Binder design against a Pirellulaceae endoglucanase

A tryptophan, with a second tryptophan directly beside it in the chain, stands out among the loops that form most of this binding site on a Pirellulaceae endoglucanase. Histidines, tyrosines and charged residues complete the surface. The binder is a helical miniprotein of 77 residues. All structures and binding effects described here come from computational prediction, and none has been measured in a laboratory.

Target sequence: MRPIYWGPCLFVVVISLMRVHESSQADHVLKQDFPTSIGVSIAGPEFGTHHSDFSNANPGVFEVDYTYPGASTIEPLAQRGIRLMRLPVRWERLQPALGEELDPQELDRLVRTIAQVRASEARVIIDLHNYGRYRTLTARGPRDCIIDQRIDGQTPVSSEHLADLWTRLAIHFHDNSTVIAYGLMNEPHDMGRSKWDEISQRSVDAIRAVDQQTWLLVAGDAWSSTEKFSRVNGPDAWINDATGRVLYEGHCYLDHDSSGQYKLSFAEEAFNDPSIRQRPAKRLQPFVEWCQQNRVRGFVGEFGVPVDDANWNDLFSEMLVQMDQADLGGCVWAAGPWWADYPLSVEVGHSKELDPLSLRKIVERN

Starting binder sequence: MSLRLLLRNRYMRKVYDFLQENADDPQAARLLELMRELASSGDADSDETIAYIRRFFNAFMHFFDRRSRRRFFDEDE

A model of the two together, with the target as the first chain:
């Protein structure tokens, strides 16, 4: 029998051994494996960043500019068997002063949403929805500062700042079994001279100093494009993590420019691309092959189509088949309480008679 | 109720103008139609109606032209 309160080192190991010994094996087992079932992103906490005045000094007004999902979104998805929910959050809201304590009100909103996910017997990915950037005041006003970018002889946002944020989040959530993973950064892009591989590794190291159980989802540059993943990030997986609890995250939309905007109809897209039926494979298989060659696990953190379009949903079904064959999980984009008639919304009640066709397809697959 | 009364609100006018400038986007066109529908109600200039339109616009702007991260200039005037 081991005492709970021994030794000055191995804080994470002691907690893990104590949890296995004292707590429900179900909580520890839920963090031991990462699901290959399809979850749903639930958008809202990342909204309201389009104002020119948005910054860490002016992060928006809760329930005016952005919202956190509640039971009315979470519970209907869980009742349909959706057990994985990806929750976008904003760094500027969580930590308005870099390197300092988290904002207690925003942290409380995140904690309450995670509690609702727990009450619905689902699990959550905390998705830092920041594009490799933090928006702070500079001499010229608010600016999206790329991590490690030098601006006017300064580095306003550094890889150490990102690592500090993740350390603080991990200290808070390491023993919360509902938080199955940390999504380290949504869609880094145009990182320039900033070395995303080193930036992400620094956050991994910082998290692992306090949390050896929670899965880490690591995106690539170029908006985490599955099609471009090897070309942009190189042939080799770059994260060193002794726990092995890492998945590489790719994003995969099927419209002509991969933006997820779907501005053209399917008929227009098919006219312009006679090989459109092969597009799911063309865009997903480079990532599948990269993961296989590197012997790493992948995750498709965003994908989706116009949810009631039969033709787009045929391509969506093909993508689900390829994900299943490659043992890839993912989260479809997206549900959320503010999506009016957004054509990619899988929010329950979006369609008047039936659940969205895309939602029905992921429920059938799961 | 007329769209004119809703557009007396400065923020609603800027939202409307932005959506009109981008009306070739199908979602922008759909939001314009929603604004017109809500404006025809008896509560077109109510705080609740304005809050509804603002929520939908915030959601729309999240995915609109996300690669450029285009900004909405409401509070810089």
């Amino acid at each position: 029998m081991r005492p709970i309160y021994w030794g000055p080192c191995l804080f994470v190991v002691v907690i893990s051994l104590m949890r296995v010994h004292e707590s429900s094996q179900a909580d520890h087992v839920l963090k031991q494996d990462f699901p290959t079932s399809i979850g749903v992103s639930i958008a809202g906490p990342e909204f309201g960043t389009h104002h020119s005045d948005f910054s860490n000094a002016n992060p928006g007004v809760f329930e005016v500019d952005y919202t956190y999902p509640g039971a009315s979104t979470i519970e209907p998805l869980a009742q349909r068997g959706i057990r994985l929910m990806r929750l976008p959050v904003r760094w500027e809201r969580l930590q308005p002063a870099l390197g300092e304590e988290l904002d207690p009100q925003e942290l409380d909103r995140l904690v309450r949403t995670i509690a609702q996910v727990r009450a619905s017997e689902a699990r959550v990915i905390i998705d830092l929805h920041n594009y490799g950037r933090y928006r702070t005041l500079t001499a010229r006003g608010p600016r999206d500062c790329i991590i490690d970018q030098r601006i006017d002889g300064q580095t306003p946002v550094s890889s150490e700042h990102l690592a500090d944020l993740w350390t603080r989040l991990a200290i808070h959530f390491h023993d919360n079994s509902t938080v199955i993973a940390y999504g380290l950064m949504n869609e880094p892009h145009d990182m320039g001279r900033s070395k995303w591989d080193e930036i992400s590794q620094r956050s991994v190291d910082a998290i692992r100093a306090v949390d050896q159980q929670t899965w880490l989802l690591v995106a690539g540059d170029a908006w985490s494009s599955t099609e471009k993943f090897s070309r942009v990030n190189g042939p080799d997986a770059w994260i060193n993590d002794a726990t092995g609890r890492v998945l590489y995250e790719g994003h995969c939309y099927l419209d002509h420019d991969s933006s997820g905007q779907y501005k053209l109809s399917f008929a227009e897209e098919a006219f312009n691309d006679p090989s459109i039926r092969q597009r799911p494979a063309k865009r997903l298989q480079p990532f599948v092959e990269w993961c296989q060659q590197n012997r790493v696990r992948g995750f498709v953190g965003e994908f989706g189509v116009p949810v009631d379009d039969a033709n787009w949903n045929d391509l969506f079904s093909e993508m689900l088949v390829q994900m299943d064959q490659a043992d890839l999980g993912g989260c479809v984009w997206a549900a959320g309480p503010w999506w009016a008639d957004y054509p990619l919304s899988v929010e329950v009640g979006h369609s008047k008679e039936l659940d969205p066709l895309s939602l029905r397809k992921i429920v059938e697959r799961n | 109720m007329s769209l004119r009364l809703l557009l007396r609100n400065r923020y609603m006018r800027k939202v409307y103008d932005f959506l009109q400038e981008n009306a070739d986007d199908p979602q922008a066109a759909r939001l314009l139609e929603l604004m017109r529908e809500l404006a025809s109600s008896g509560d077109a200039d109510s705080d609740e109606t304005i809050a509804y339109i603002r929520r939908f616009f915030n959601a729309f702007m999240h995915f609109f032209d996300r690669r450029s991260r285009r900004r909405f200039f409401d509070e810089d005037e």

In the starting model, the binder's fourth helix lies against the target's tryptophan pair, W338 and W339, and nearby F47. The loop that follows this helix reaches the target's T49 to S52, while the third helix meets target D341 and P343. Every replacement is made in the binder, and each mutant is built from, and compared with, the best design so far, called the incumbent.

1. F64Y is predicted to bind much worse. Binder F64, in the fourth helix, only grazes target K263, and the tyrosine makes similarly faint contact with K263 and Q261. Elsewhere, binder A59 loses target W338, binder H62 loses target W333, and binder F72 loses target H50. The added hydroxyl may disturb the seating of the helix, although the slight local contacts do not explain so large an effect. The starting design remains the incumbent.

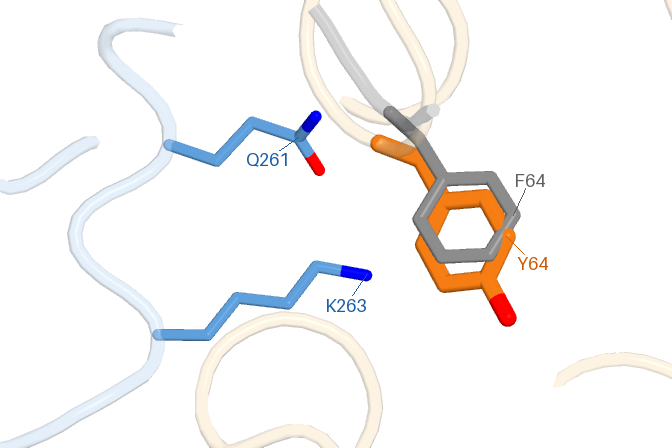
F64Y beside target Q261 and K263, with the old side chain gray, the new one orange and target residues blue. Each close-up shows one of several predicted models, with close polar atoms joined by dashes; the description keeps to bonds found in a majority of the models.

2. R71K together with E75N is predicted to be severely damaging. Both lie in the loop after the fourth helix. Binder R71 hydrogen-bonds to the backbone of target T49, rests against H50, S52 and R135, and forms a salt bridge with D144, despite the like charge on R135. Lysine keeps none of these contacts, and binder A59 also loses target W338. Position 75 has no steady contact with either side chain. The likely cause is that lysine, though positive, lacks arginine's flat guanidinium group and its several hydrogen-bond donors, but a contribution from E75N cannot be excluded. Neither is kept.

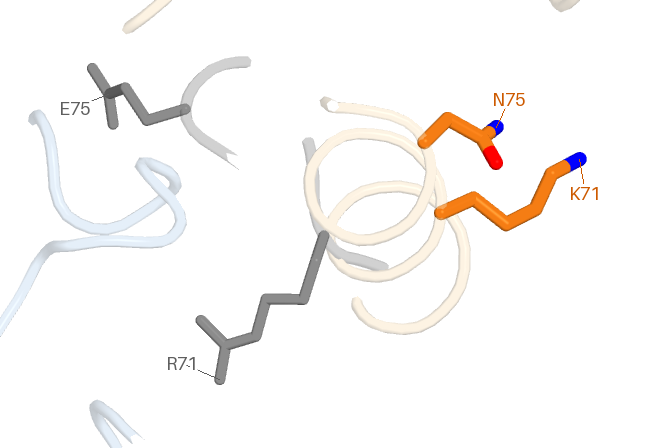
R71K and E75N, with the old binder laid onto the new pose and no target residue near enough to be drawn.

3. With R66T, the binder is predicted to bind worse. R66, just beyond the fourth helix, forms salt bridges with target E187 and E302. Threonine is short and neutral, and only brushes target Y131. The pose shifts, with binder R67 gaining target Q261 and binder F72 leaving target H50. A long, positive side chain appears necessary to reach this acidic part of the site, and R66 stays.

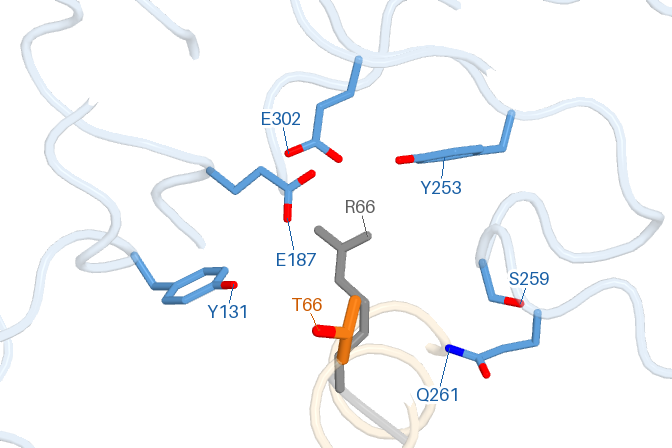
R66T among target Y131, E187, Y253, S259, Q261 and E302.

4. F63H is predicted to bind better. Binder F63, near the end of the fourth helix, lies against target W339 and Y342. Histidine keeps Y342 and exchanges W339 for Q261. Nearby, the backbone of binder F64 gains a hydrogen bond to target Q261, and binder R66 gains contact with target Y253 while giving up its salt bridge to E187. A smaller, polar ring plausibly suits a position between a tyrosine and a glutamine, and may let the helix end settle against the target's loop. This mutant becomes the incumbent.

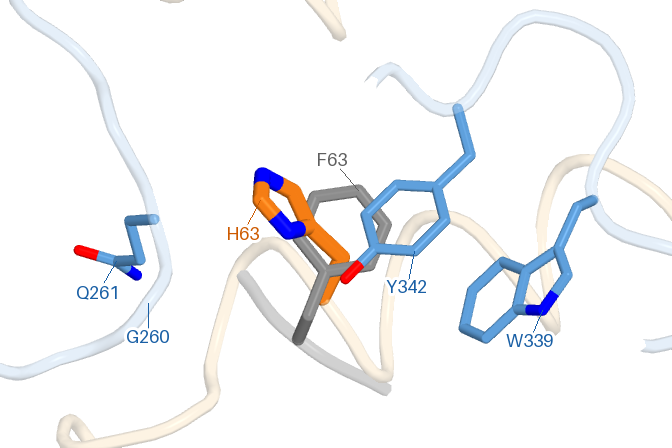
F63H with target G260, Q261, W339 and Y342.

5. The pair Y11R and D25E is predicted to bind far worse. Binder Y11, in the second helix, rests against target H51, which the arginine scarcely reaches. Binder D25, in a loop, has a salt bridge to target K263 that the longer glutamate preserves while adding close contact. Binder N58 gains a hydrogen bond to target H51 and loses contact with W338. Since the salt bridge survives, loss of the aromatic ring is the more obvious suspect, but the two effects are not separated. Both replacements are discarded.

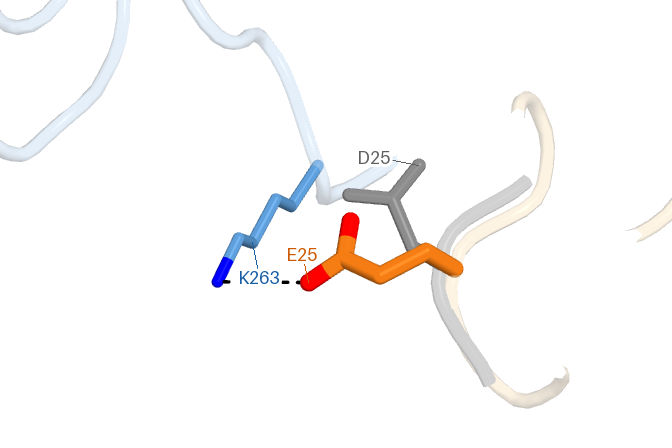
D25E next to target K263.

6. Combining Y11L with R30Y is predicted to be damaging. Leucine at position 11 has no steady contact with target H51. In the third helix, binder R30 lies against target D341 and forms a salt bridge with it; tyrosine touches A340 and D341 but cannot pair charges. The bridge from binder D25 to target K263 also disappears, as does the contact of binder N58 with target W338. Either replacement could be responsible, though this result and the previous one are both consistent with a preference for a ring beside target H51. The incumbent is unchanged.

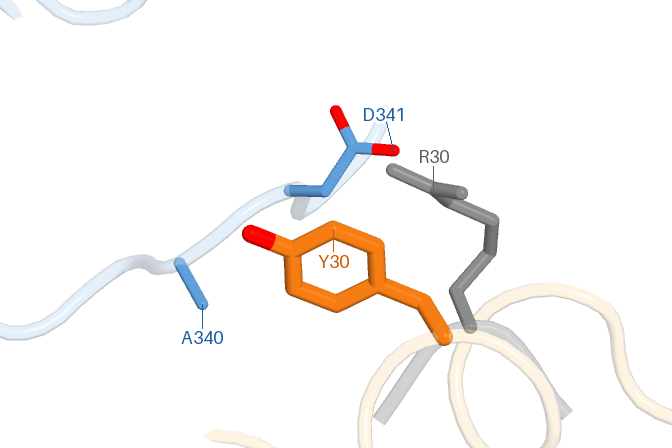
R30Y beside target A340 and D341.

7. For A59W, the prediction is much worse binding. Binder A59, in the fourth helix, sets its methyl group against target F47, W338 and W339. With tryptophan there, the model finds no reliable placement for the binder, so no new contacts can be described. The target's rings probably leave room for only a small side chain. Alanine is retained.

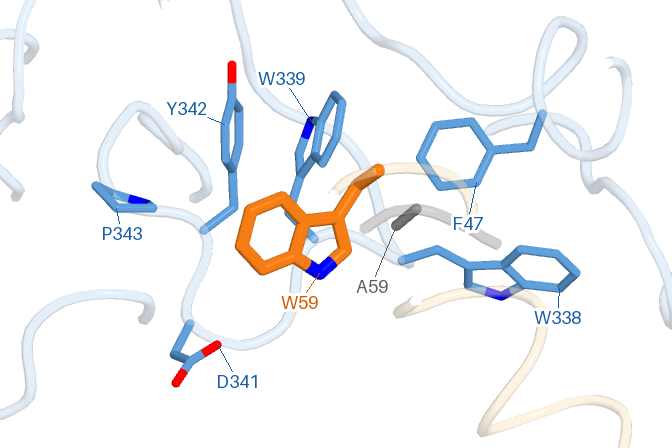
A59W among target F47, W338, W339, D341, Y342 and P343.

8. M35V is predicted to be tolerated, with essentially no change in binding. Neither methionine nor valine at this position in the third helix makes steady contact with the target, which probably explains the indifference. The replacement is not carried forward.

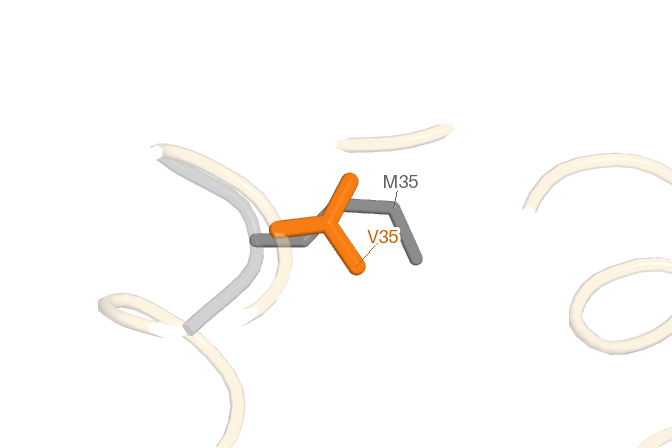
M35V, with no target residue close enough to be drawn.

9. A mutant carrying H63W and R67Q is predicted to bind far worse. In the incumbent, binder H63 touches target Q261 and Y342, while binder R67, in the following loop, lies along target W223 and S259 and hydrogen-bonds to the backbone of S258. The mutant cannot be placed with confidence. Tryptophan may be too bulky where histidine outperforms phenylalanine, and glutamine lacks the reach and charge that suit arginine to an aromatic neighbor. Either or both could account for the result, and neither is adopted.

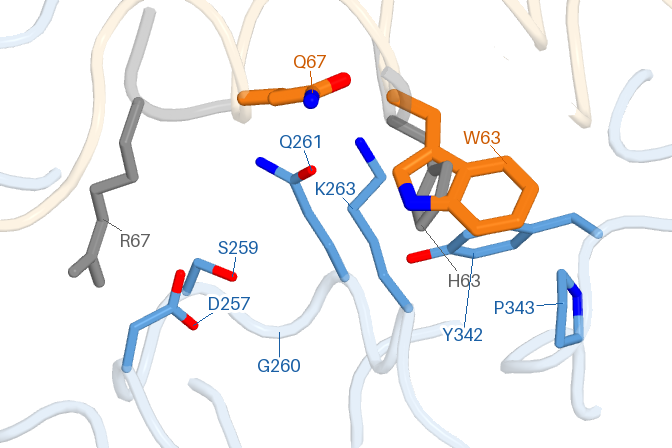
H63W and R67Q with target D257, S259, G260, Q261, K263, Y342 and P343.

10. A59I with R71S is predicted to be highly damaging, and the binder's position is again uncertain. Isoleucine puts a branched side chain where binder A59 fits against target F47, W338 and W339. Serine is too short to reproduce the links from binder R71 to target T49 and D144. Crowding at one position and lost bonds at the other would agree with the earlier mutants, but their shares cannot be assigned. The incumbent stands.

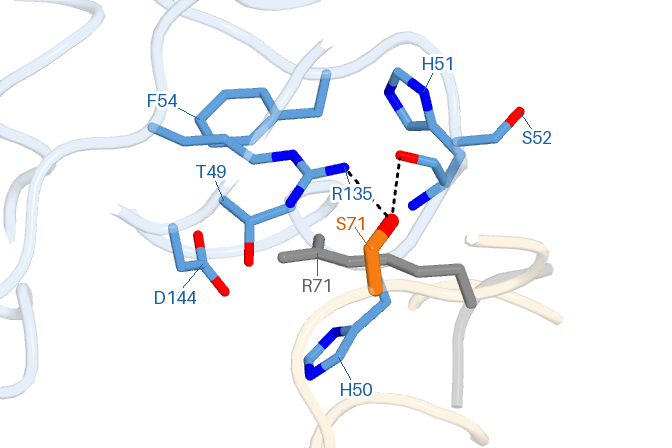
R71S with target T49, H50, H51, S52, F54, R135 and D144.

11. H62D is predicted to bind about as well as the incumbent. Binder H62, in the fourth helix, contacts target E46, F47 and W333. Aspartate keeps E46 and F47, loses W333, and brings a negative charge close to that of E46. Binder N58 also loses target W338. These changes look unfavorable, so the contacts do not explain the neutral result, and a buried-looking position evidently need not be a strict one. Histidine stays.

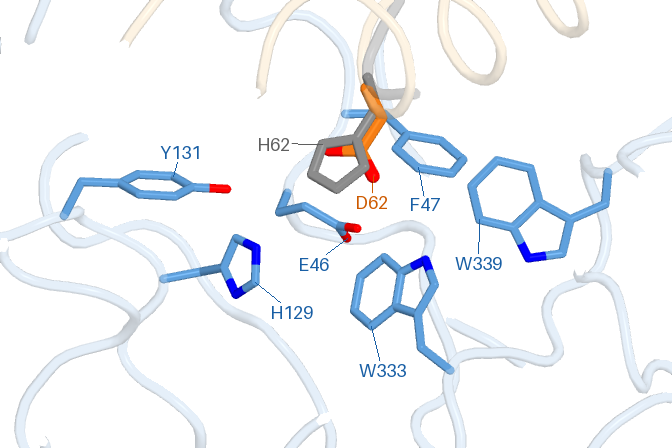
H62D among target E46, F47, H129, Y131, W333 and W339.

12. E37R plus A51L is predicted to be advantageous. Position 37, in the third helix, has no steady target contact before or after. In the fourth helix, binder A51 makes none either, but leucine reaches target V64, a natural hydrophobic partner. Binder R55 gains a salt bridge to target E63, binder N58 a hydrogen bond to target H51, and binder Q27 a contact with target Y342. In exchange, binder R30 loses its salt bridge to target D341, and N58 its contact with W338. Leucine offers the more direct explanation, yet the charge reversal at position 37 could act indirectly. Both pass into the new incumbent.

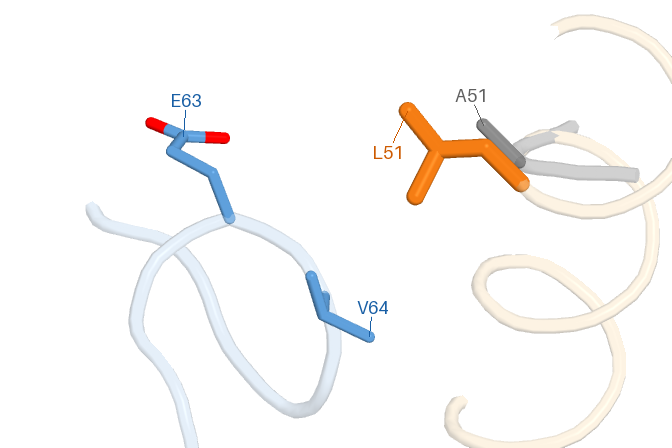
A51L beside target E63 and V64.

13. L51F with R55K is predicted to bind much worse. At binder position 51, phenylalanine lies against target E63 instead of V64, trading a hydrophobic partner for a charged one. Binder R55, one turn along the helix, forms a salt bridge to target E63 and a hydrogen bond to its backbone; lysine loses both and keeps only the contact with W338. Binder N58 regains target W338 but loses its bond to H51, and binder R30 leaves target D341. Each replacement removes a plausible support, so neither can be blamed alone. Both are dropped.

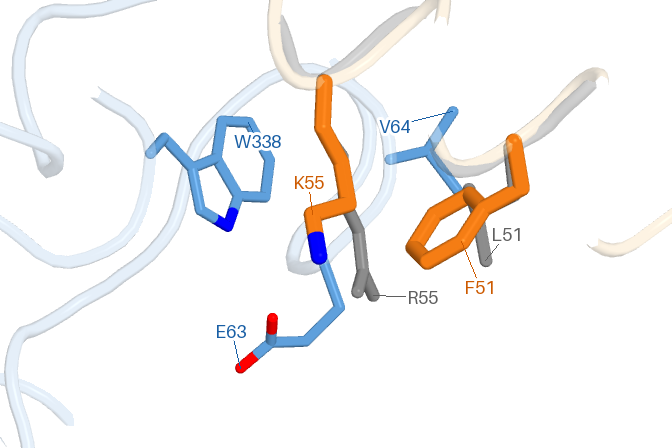
R55K and L51F with target E63, V64 and W338.

The best design overall is mutant 12, which carries E37R, A51L and F63H. It is predicted to bind better than the starting design, and its interface is modelled with confidence.

Final binder sequence: MSLRLLLRNRYMRKVYDFLQENADDPQAARLLELMRRLASSGDADSDETILYIRRFFNAFMHHFDRRSRRRFFDEDE

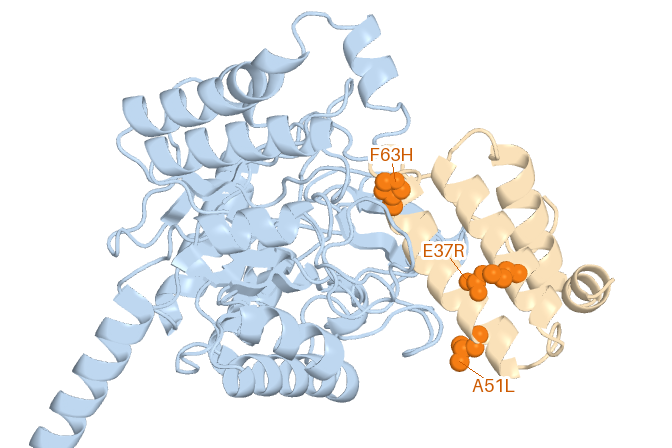
The whole final complex, with the target pale blue, the binder pale orange and the side chains that differ from the start as orange spheres.

For this target, the predictions favor an interface carried by the fourth helix and the loop after it. Single replacements give the firmest guidance: a small side chain at binder position 59 against target F47, W338 and W339; histidine at 63 between target Q261 and Y342; phenylalanine over tyrosine at 64; and a long, positive side chain at 66 facing target E302. Paired replacements suggest, less certainly, leucine at binder position 51 for target V64, an aromatic ring at 11 for target H51, and arginines at 55, 67 and 71 for target E63, W223 and D144 respectively. Binder positions 35 and 62 tolerate the one replacement tried at each. The predictions argue against extra bulk at 59, and probably at 63, and against assuming that lysine can stand in for an arginine that bonds to both a carboxylate and the target's backbone.